# Substitutions in an antibody Fv against ELFN1

Target, the fibronectin type-III domain of human ELFN1: QAEARPLIKVKQLTQNSATITVQLPSPFHRMYTLEHFNNSKASTVSRLTKAQEEIRLTNLFTLTNYTYCVVSTSAGLRHNHTCLTICL

Starting Fv (each chain numbered sequentially, with H: for heavy, L: for light and no prefix for the target): VH: QITLKESGPTLVKPTQTLTLTCTVSGFSLTDYFMNWIRQPPGKALEWLGVIGRSGDKKYNAAFMSRLTITKDNSKNQVVLTMNNMDPVDTATYYCARRGTSNQLLALDYWGQGTLVTVSS VL: DIQMTQSPSSLSASVGDRVTITCKASQDILYNLAWYQQKPGKAPKLLIYDASNRATGVPDRFSGSGYGTDFTFTISSLQPEDIATYFCQQYMRNPLTFGQGTKLEIK

A model of the two together, with the target as the first chain:
């Protein structure tokens, strides 16, 4: 069987914020982070430590694409498991 | 059934203002982003701008000084106004819908397009 | 701005052939790439979004792959009705930009 992949879903959007849910595989053997990817650079939004997490993203602008990815790092290699792009 | 249709003049003289109307059905303009795109003959598609769900706008910097996008949610219409037309602006003009932020951000439905010729 | 470079600009293939078109982004766009089909005189039609997902109602012979800067669009077995121009398009950020298109003909 293929390993289950993390899921990212939008719960709520406003004019300047988003709430997303992240569901991780269970059981999972990796350390995951949620990252914001911008201009070929990534910055950490949050470590993901639960099978399901709700994350509120604030101070967002309308008509601007924001890409969030669930990432793990092993032996210096980054693995982007899944991404979600949102636009307010 | 989702439809988009561009309408307006097919011939415009240099320096004149182009006004095109995109009439939509099958969805609400309060739920979707609407884009204008054009294609000069034999060339790549060019994105002109977008009007968001609440009426906020962004334009391609190359056109922003002469471009206005507005909409009327109750009439299901999105309007493109482009000032000071030049023969190089001859193109087929399309309106297109962008999907929602949580599912589909590509341009999932397009109008048939309208050819606008700019000449003396 | 993110430049999208598409190859080839045209190609001719026989019914039943496997057809491959490539698209290269000048910057990392992750999976934020769509492929469109445009038949002569018709509106563009979305075929593939997020690099690899088929849009609703799109036949299985159409597929896409890639991540980052290099993307591939494939028709596994060309059909007569697939005569069209195909475009890639990035939506990582504004301005949205398109490949110059690939005109596909049946020989």
């Amino acid at each position: 069987q293929a390993e289950a992949r993390p899921l990212i879903k939008v719960k709520q959007l406003t004019q300047n914020s988003a709430t997303i849910t992240v569901q991780l595989p269970s059981p999972f053997h990796r350390m995951y982070t949620l990252e914001h990817f911008n201009n070929s650079k990534a910055s950490t939004v949050s470590r993901l430590t639960k099978a399901q997490e709700e994350i509120r993203l604030t101070n967002l602008f309308t008509l601007t694409n924001y890409t969030y990815c669930v990432v793990s790092t092993s032996a210096g290699l980054r693995h982007n498991h899944t991404c979600l792009t949102i636009c307010l | 059934q989702i439809t988009l249709k561009e309408s307006g003049p097919t011939l415009v003289k240099p320096t004149q203002t182009l006004t095109l109307t995109c009439t939509v059905s099958g969805f609400s303009l309060t739920d979707y982003f609407m884009n204008w795109i054009r294609q000069p003959p034999g060339k790549a598609l060019e994105w002109l701008g977008v009007i968001g769900r609440s009426g906020d706008k962004k334009y391609n910097a190359a056109f922003m000084s002469r471009l206005t996008i507005t909409k009327d949610n109750s009439k299901n219409q999105v309007v493109l106004t482009m000032n000071n037309m030049d023969p190089v602006d001859t193109a087929t003009y399309y309106c297109a819908r962008r999907g929602t932020s949580n599912q589909l951000l590509a341009l999932d439905y397009w109008g048939q397009g309208t050819l606008v010729t700019v000449s003396s | 701005d993110i430049q999208m470079t598409q190859s080839p600009s045209s190609l001719s293939a026989s019914v039943g052939d496997r057809v491959t078109i490539t698209c290269k982004a000048s910057q990392d766009i992750l999976y934020n790439l769509a492929w469109y089909q445009q038949k002569p005189g018709k509106a563009p039609k979305l075929l593939i979004y997020d690099a690899s997902n088929r849009a609703t109602g799109v036949p299985d012979r159409f597929s896409g792959s890639g991540y980052g800067t290099d993307f591939t669009f494939t028709i596994s077995s060309l059909q007569p009705e697939d005569i069209a121009t195909y475009f890639c398009q990035q939506y990582m950020r504004n301005p949205l930009t398109f490949g110059q298109g690939t005109k596909l003909e049946i020989k």

Nothing here is measured experimentally; both structures and binding effects are computational predictions.

## Candidate 1: H:serine 101 to methionine

This substitution in CDR-H3 is predicted to favor binding. H:Ser101 rests against Ile86 and Cys87, whereas methionine finds no lasting partner. Elsewhere, H:Asp56 gains packing against Thr62 and H:Asn102 leaves Val10. These contacts do not readily explain the gain. The candidate becomes the current lead.

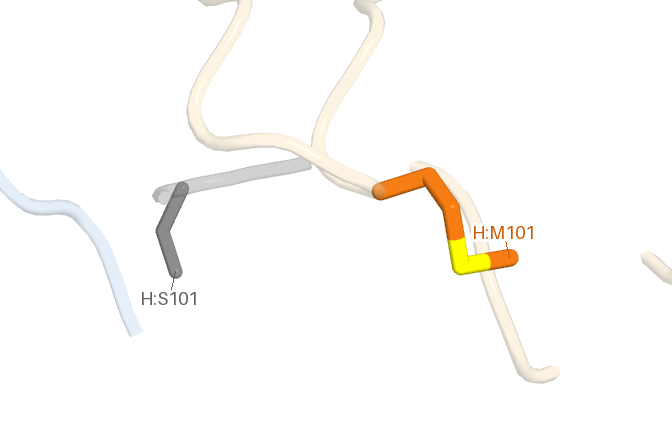
H:serine 101 (gray) to methionine (orange), with the old binder overlaid on the new pose; target residues, blue in other close-ups, are too distant to draw. Dashes in these pictures mark polar contacts in a single prediction; the discussion ignores those that don't recur across predictions.

## Candidate 2: L:methionine 92 to histidine

The change seems to help predicted binding. Both residues hydrogen-bond to Asn65 through the CDR-L3 backbone, so the benefit may be indirect. H:Thr100 now meets Leu13, L:Asp28 meets Asn39, and L:Tyr31 settles against Thr67 while losing its hydrogen bond to the Cys83 backbone. Histidine is carried forward.

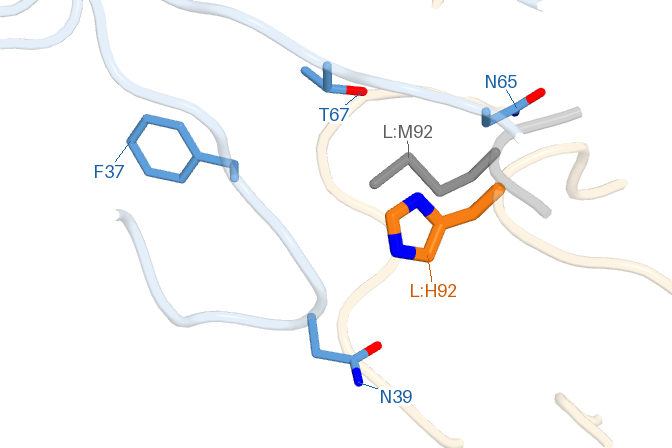
L:methionine 92 to histidine, with target Phe37, Asn39, Asn65 and Thr67.

## Candidate 3: L:asparagine 32 to aspartate

In this variant, modelled binding is far weaker than in the current lead. L:Asn32, in CDR-L1, hydrogen-bonds to Thr85 on a target strand. With aspartate, the complex cannot be placed reliably, leaving its contacts unknown. The side chains are similar in shape, which suggests that a negative charge is costly here. Aspartate is dropped.

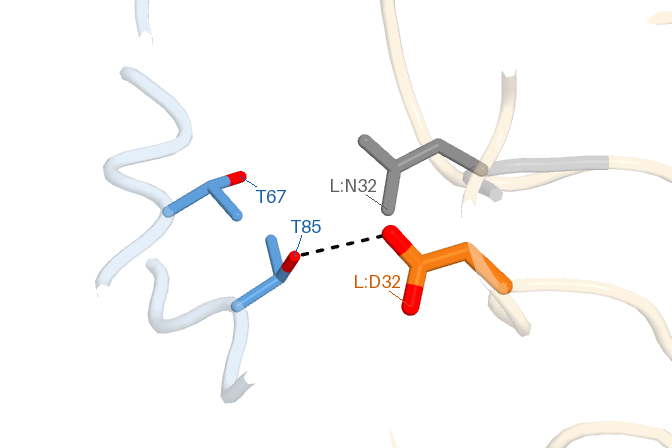
L:asparagine 32 to aspartate, with target Thr67 and Thr85.

## Candidate 4: H:arginine 53 to tryptophan

Predicted binding is diminished in this CDR-H2 mutant. Arginine only grazes Thr14 and Leu88; tryptophan lies against both and against Leu13, while H:Ser54 reaches Gln15. However, H:Thr100 loses its Leu13 contact and its main-chain hydrogen bond with Cys87. The bulky ring may gain its place at the expense of CDR-H3. Arginine stays.

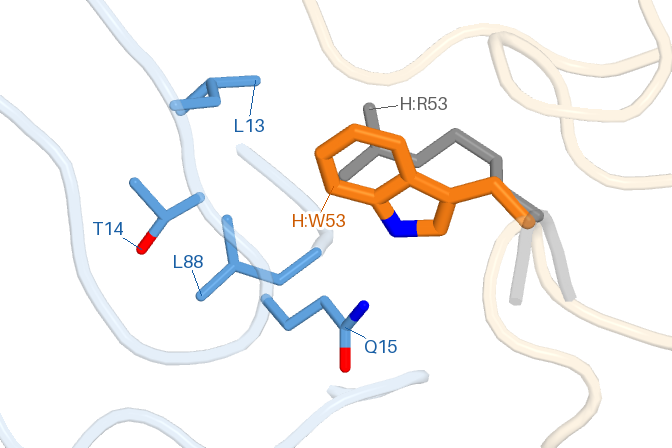
H:arginine 53 to tryptophan, with target Leu13, Thr14, Gln15 and Leu88.

## Candidate 5: H:lysine 58 to phenylalanine

This CDR-H2 substitution has a roughly neutral influence on computed binding. Lysine lies along Leu63 and hydrogen-bonds to its backbone, whereas phenylalanine hardly reaches it. H:Met101 gains contact with Leu13, and L:Tyr31 loses its hydrogen bond to the Leu84 backbone. The new packing may offset the losses. The current lead is unchanged.

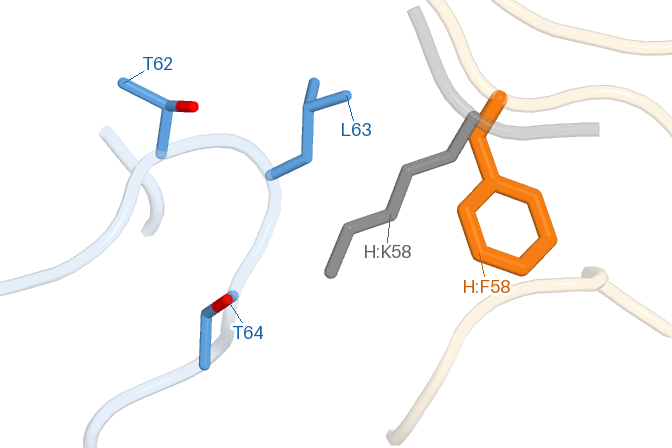
H:lysine 58 to phenylalanine, with target Thr62, Leu63 and Thr64.

## Candidate 6: L:aspartate 28 to histidine and L:asparagine 32 to leucine

The paired CDR-L1 change seems to help predicted binding. L:His28 keeps the Asn39 contact and replaces aspartate's hydrogen bond to Ser40 with packing. L:Leu32 makes the same trade at Thr85. L:Tyr31 loses its Thr85 packing and its bond to the Leu84 backbone, and L:Asn94 loses its bond to the Leu63 backbone.

Leucine may suit threonine's methyl group, and removing a charge may make burial cheaper, but neither substitution can be credited alone. Both enter the current lead.

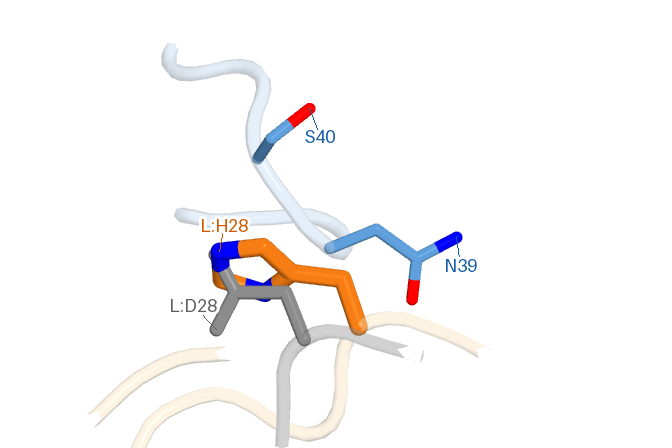
L:aspartate 28 to histidine, with target Asn39 and Ser40.

## Candidate 7: H:lysine 58 to asparagine and L:tyrosine 31 to methionine

This variant is expected to bind more weakly than the current lead. L:Tyr31, in CDR-L1, sits against Thr67 and Cys83 and hydrogen-bonds to both the backbone and side chain of Thr85. Methionine, lacking the ring and hydroxyl, merely brushes these residues. The shorter H:Asn58 also gives up most of lysine's contact with Leu63. Either loss could matter, and neither substitution is kept.

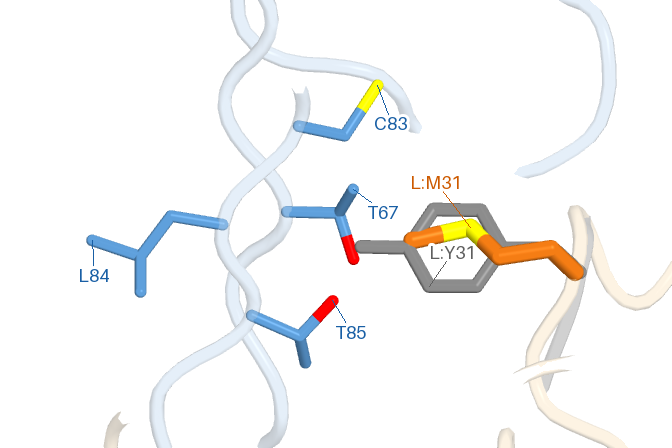
L:tyrosine 31 to methionine, with target Thr67, Cys83, Leu84 and Thr85.

## Candidate 8: L:arginine 93 to lysine

Predicted binding is preserved in this CDR-L3 mutant. Arginine hydrogen-bonds to Asn38, while lysine keeps the positive charge but only skims that residue. The bond therefore appears to contribute little. The current lead retains arginine.

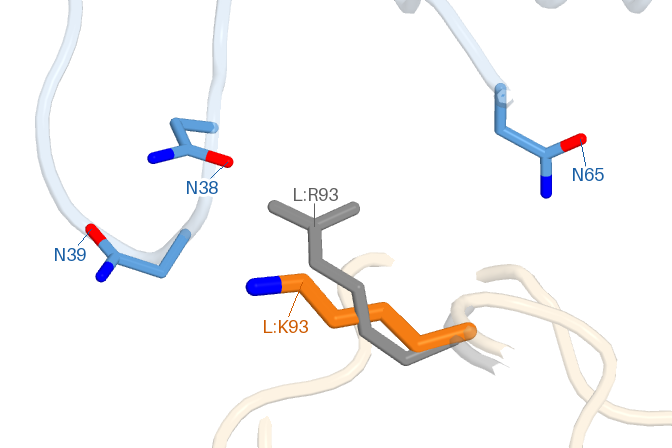
L:arginine 93 to lysine, with target Asn38, Asn39 and Asn65.

## Candidate 9: H:methionine 101 to glutamine and L:tyrosine 31 to valine

Together, these substitutions are predicted to disfavor binding. Glutamine maintains the Val10 contact that H:Met101 makes in the current lead. The small valine holds none of tyrosine's contacts with Thr67, Cys83 and Thr85, making it the likelier cause, although it is not tested alone. The pair is discarded.

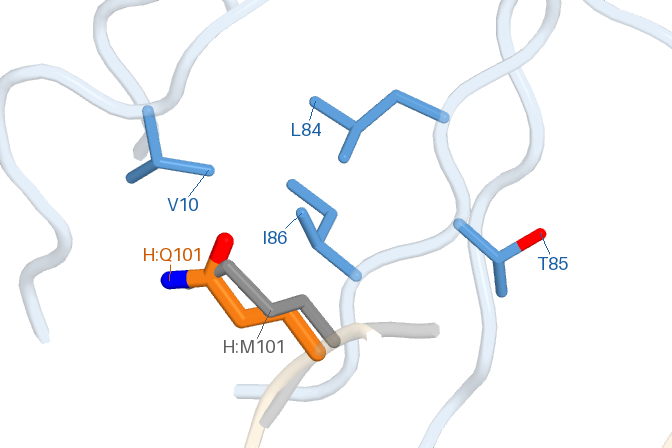
H:methionine 101 to glutamine, with target Val10, Leu84, Thr85 and Ile86.

## Candidate 10: L:tyrosine 31 to histidine

The change seems to hurt modelled binding. Histidine makes only glancing contact with Thr67, Cys83 and Thr85, and a restored bond from L:Asn94 to the Leu63 backbone does not compensate. This single substitution suggests that a smaller polar ring cannot supply tyrosine's reach and hydrogen bonding. Tyrosine stays.

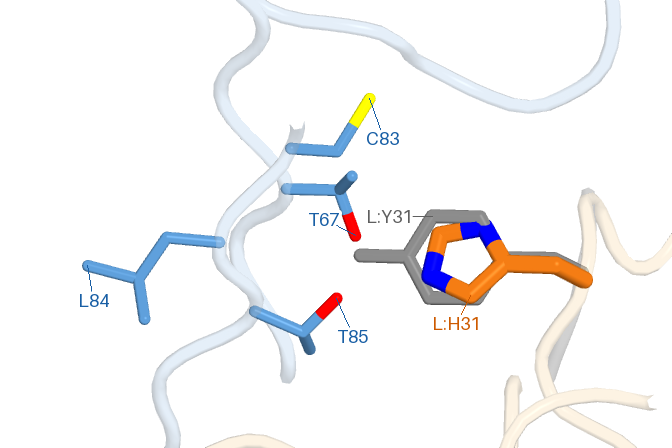
L:tyrosine 31 to histidine, with target Thr67, Cys83, Leu84 and Thr85.

## Candidate 11: L:histidine 28 to threonine

In this variant, computed binding is about as strong as in the current lead. Threonine keeps histidine's contact with Asn39 but not Ser40, and L:Leu30 comes away from Phe37. This target loop apparently tolerates a smaller neutral neighbor. Histidine is retained.

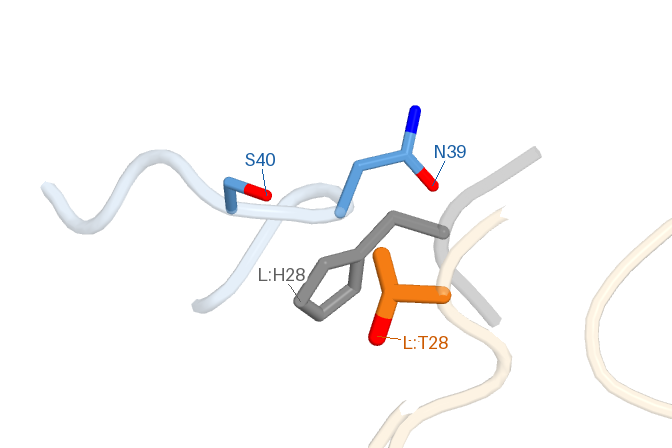
L:histidine 28 to threonine, with target Asn39 and Ser40.

## Candidate 12: H:valine 50 to tyrosine and L:arginine 93 to lysine

Predicted binding is diminished in this double mutant. H:Tyr50, in CDR-H2, contacts Leu63 as valine does, while L:Lys93 loses the Asn38 hydrogen bond and just brushes Asn39. Since lysine alone is neutral in candidate 8, suspicion falls on tyrosine or the combination. Crowding is plausible, though the contacts do not show it. Neither is kept.

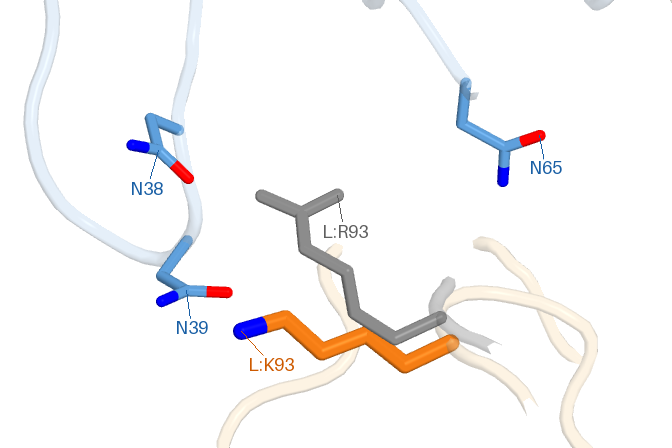
L:arginine 93 to lysine in the double mutant, with target Asn38, Asn39 and Asn65.

## Candidate 13: H:lysine 58 to phenylalanine

Repeated on the current lead, this substitution is predicted to disfavor binding. Phenylalanine again loses most of lysine's packing against Leu63. Unlike in candidate 5, no contact appears elsewhere, which may explain why the loss now carries a cost. Lysine stays.

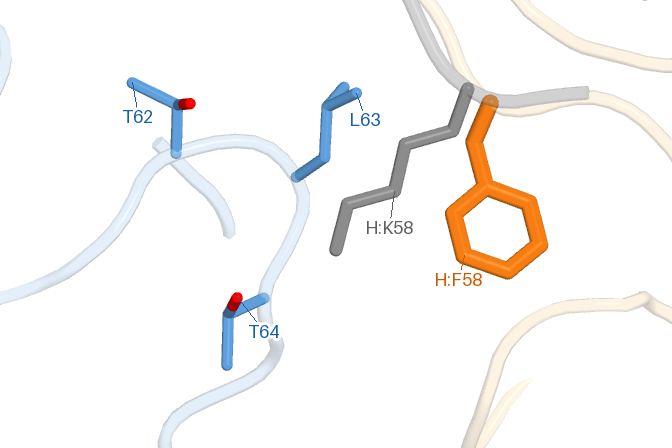
H:lysine 58 to phenylalanine, beside target Thr62, Leu63 and Thr64.

## Candidate 14: H:methionine 101 to asparagine

The change seems to do little to predicted binding. Asparagine, though shorter and more polar, contacts Val10 as methionine does, suggesting that this position does not need a hydrophobic side chain. The current lead keeps methionine.

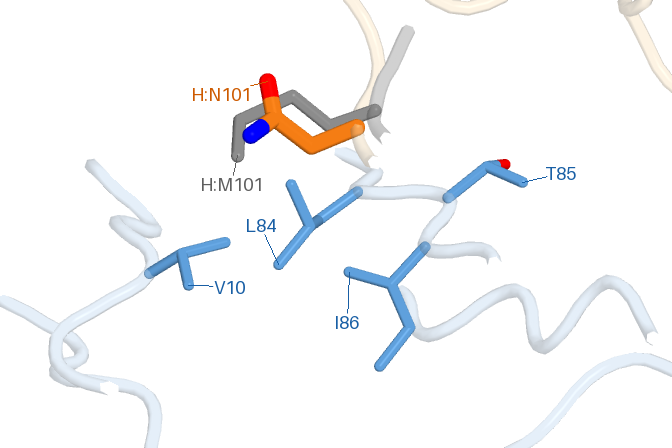
H:methionine 101 to asparagine, with target Val10, Leu84, Thr85 and Ile86.

## Candidate 15: H:phenylalanine 33 to leucine

This CDR-H1 variant is expected to bind about as strongly as the current lead. Phenylalanine spans Leu63, Cys87 and Leu88, whereas leucine reaches only Leu63. Hydrophobic cover for Leu63 may be the position's main contribution. Phenylalanine is retained.

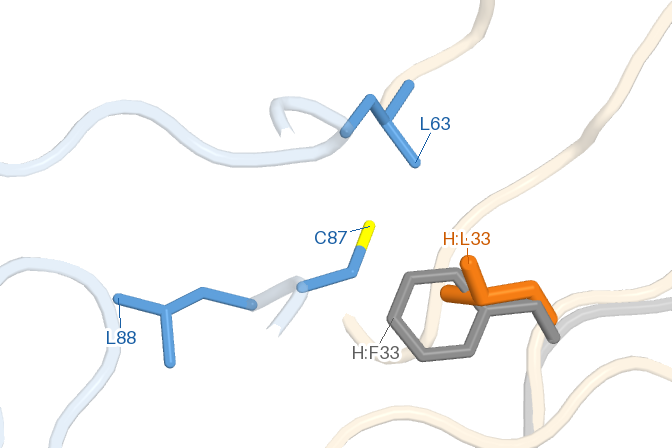
H:phenylalanine 33 to leucine, with target Leu63, Cys87 and Leu88.

## Candidate 16: H:methionine 101 to arginine

Computed binding is preserved in this mutant. Arginine gives up Val10 and finds no stable replacement, so that contact appears dispensable. The charged tip may simply remain in solvent. Methionine stays.

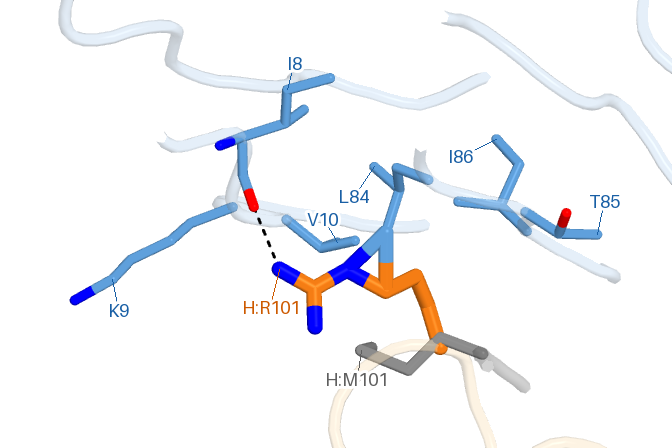
H:methionine 101 to arginine, with target Ile8, Lys9, Val10, Leu84, Thr85 and Ile86.

## Candidate 17: L:leucine 30 to lysine

This CDR-L1 substitution is predicted to disfavor binding. Lysine keeps leucine's contacts with Phe37, Asn39 and Thr67 and adds hydrogen bonds to Thr67 and the Phe37 backbone, so contacts alone do not explain the result. Stripping water from its charged group may cost more than those bonds return. Leucine stays.

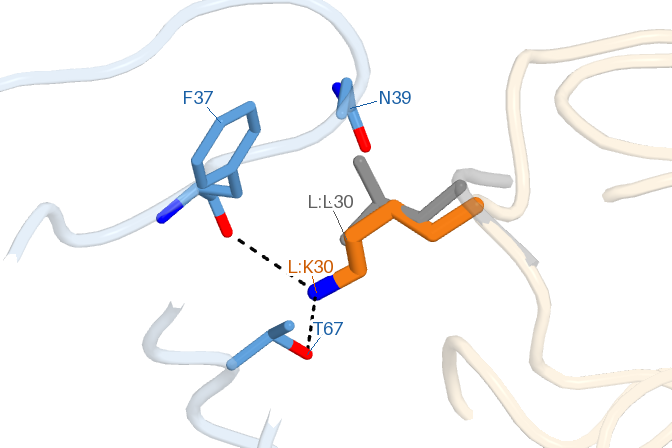
L:leucine 30 to lysine, with target Phe37, Asn39 and Thr67.

## The resulting design

Candidate 6 is the best overall, with a confidently modelled interface and far better predicted binding than the start. It carries H:serine 101 to methionine, L:aspartate 28 to histidine, L:asparagine 32 to leucine and L:methionine 92 to histidine.

Final sequence: VH: QITLKESGPTLVKPTQTLTLTCTVSGFSLTDYFMNWIRQPPGKALEWLGVIGRSGDKKYNAAFMSRLTITKDNSKNQVVLTMNNMDPVDTATYYCARRGTMNQLLALDYWGQGTLVTVSS VL: DIQMTQSPSSLSASVGDRVTITCKASQHILYLLAWYQQKPGKAPKLLIYDASNRATGVPDRFSGSGYGTDFTFTISSLQPEDIATYFCQQYHRNPLTFGQGTKLEIK

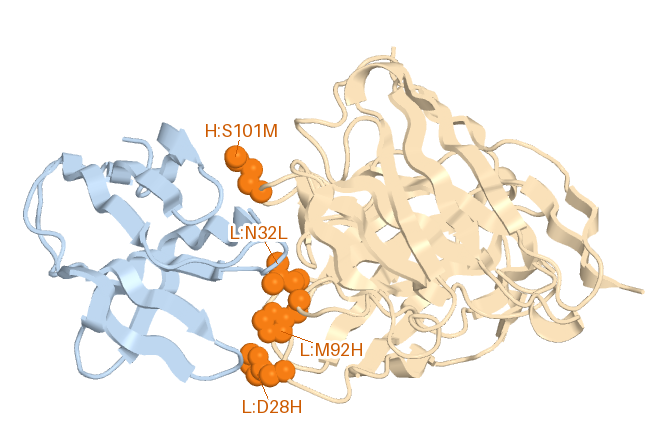
The final complex, with the target pale blue, the binder pale orange and side chains that differ from the start as orange spheres.

## What ELFN1 wants from a binder

The predictions favor a CDR-L1 that fits the target strands bearing Phe37, Thr67, Cys83 and Thr85. L:Tyr31 is the clearest preference, offering both a ring and a hydroxyl. Beside it, uncharged side chains fare best: L:Leu30, and L:Leu32 as tested together with L:His28. Histidine is also preferred to methionine at L:92.

Around Leu63, the predictions favor a hydrophobic residue at H:33, the long chain of H:Lys58 and probably a compact H:Val50. H:Asp56 and H:Arg98 supply hydrogen bonds to Thr62 and Asn65, though their importance is untested. There is latitude at H:101 (methionine, asparagine or arginine), L:28 (histidine or threonine) and L:93 (arginine or lysine).

The predictions argue against aspartate at L:32 above all, and also against lysine at L:30, smaller replacements for L:Tyr31, and tryptophan at H:53. Extra contacts do not ensure better modelled binding, particularly when they may bury a charge or displace a neighboring loop.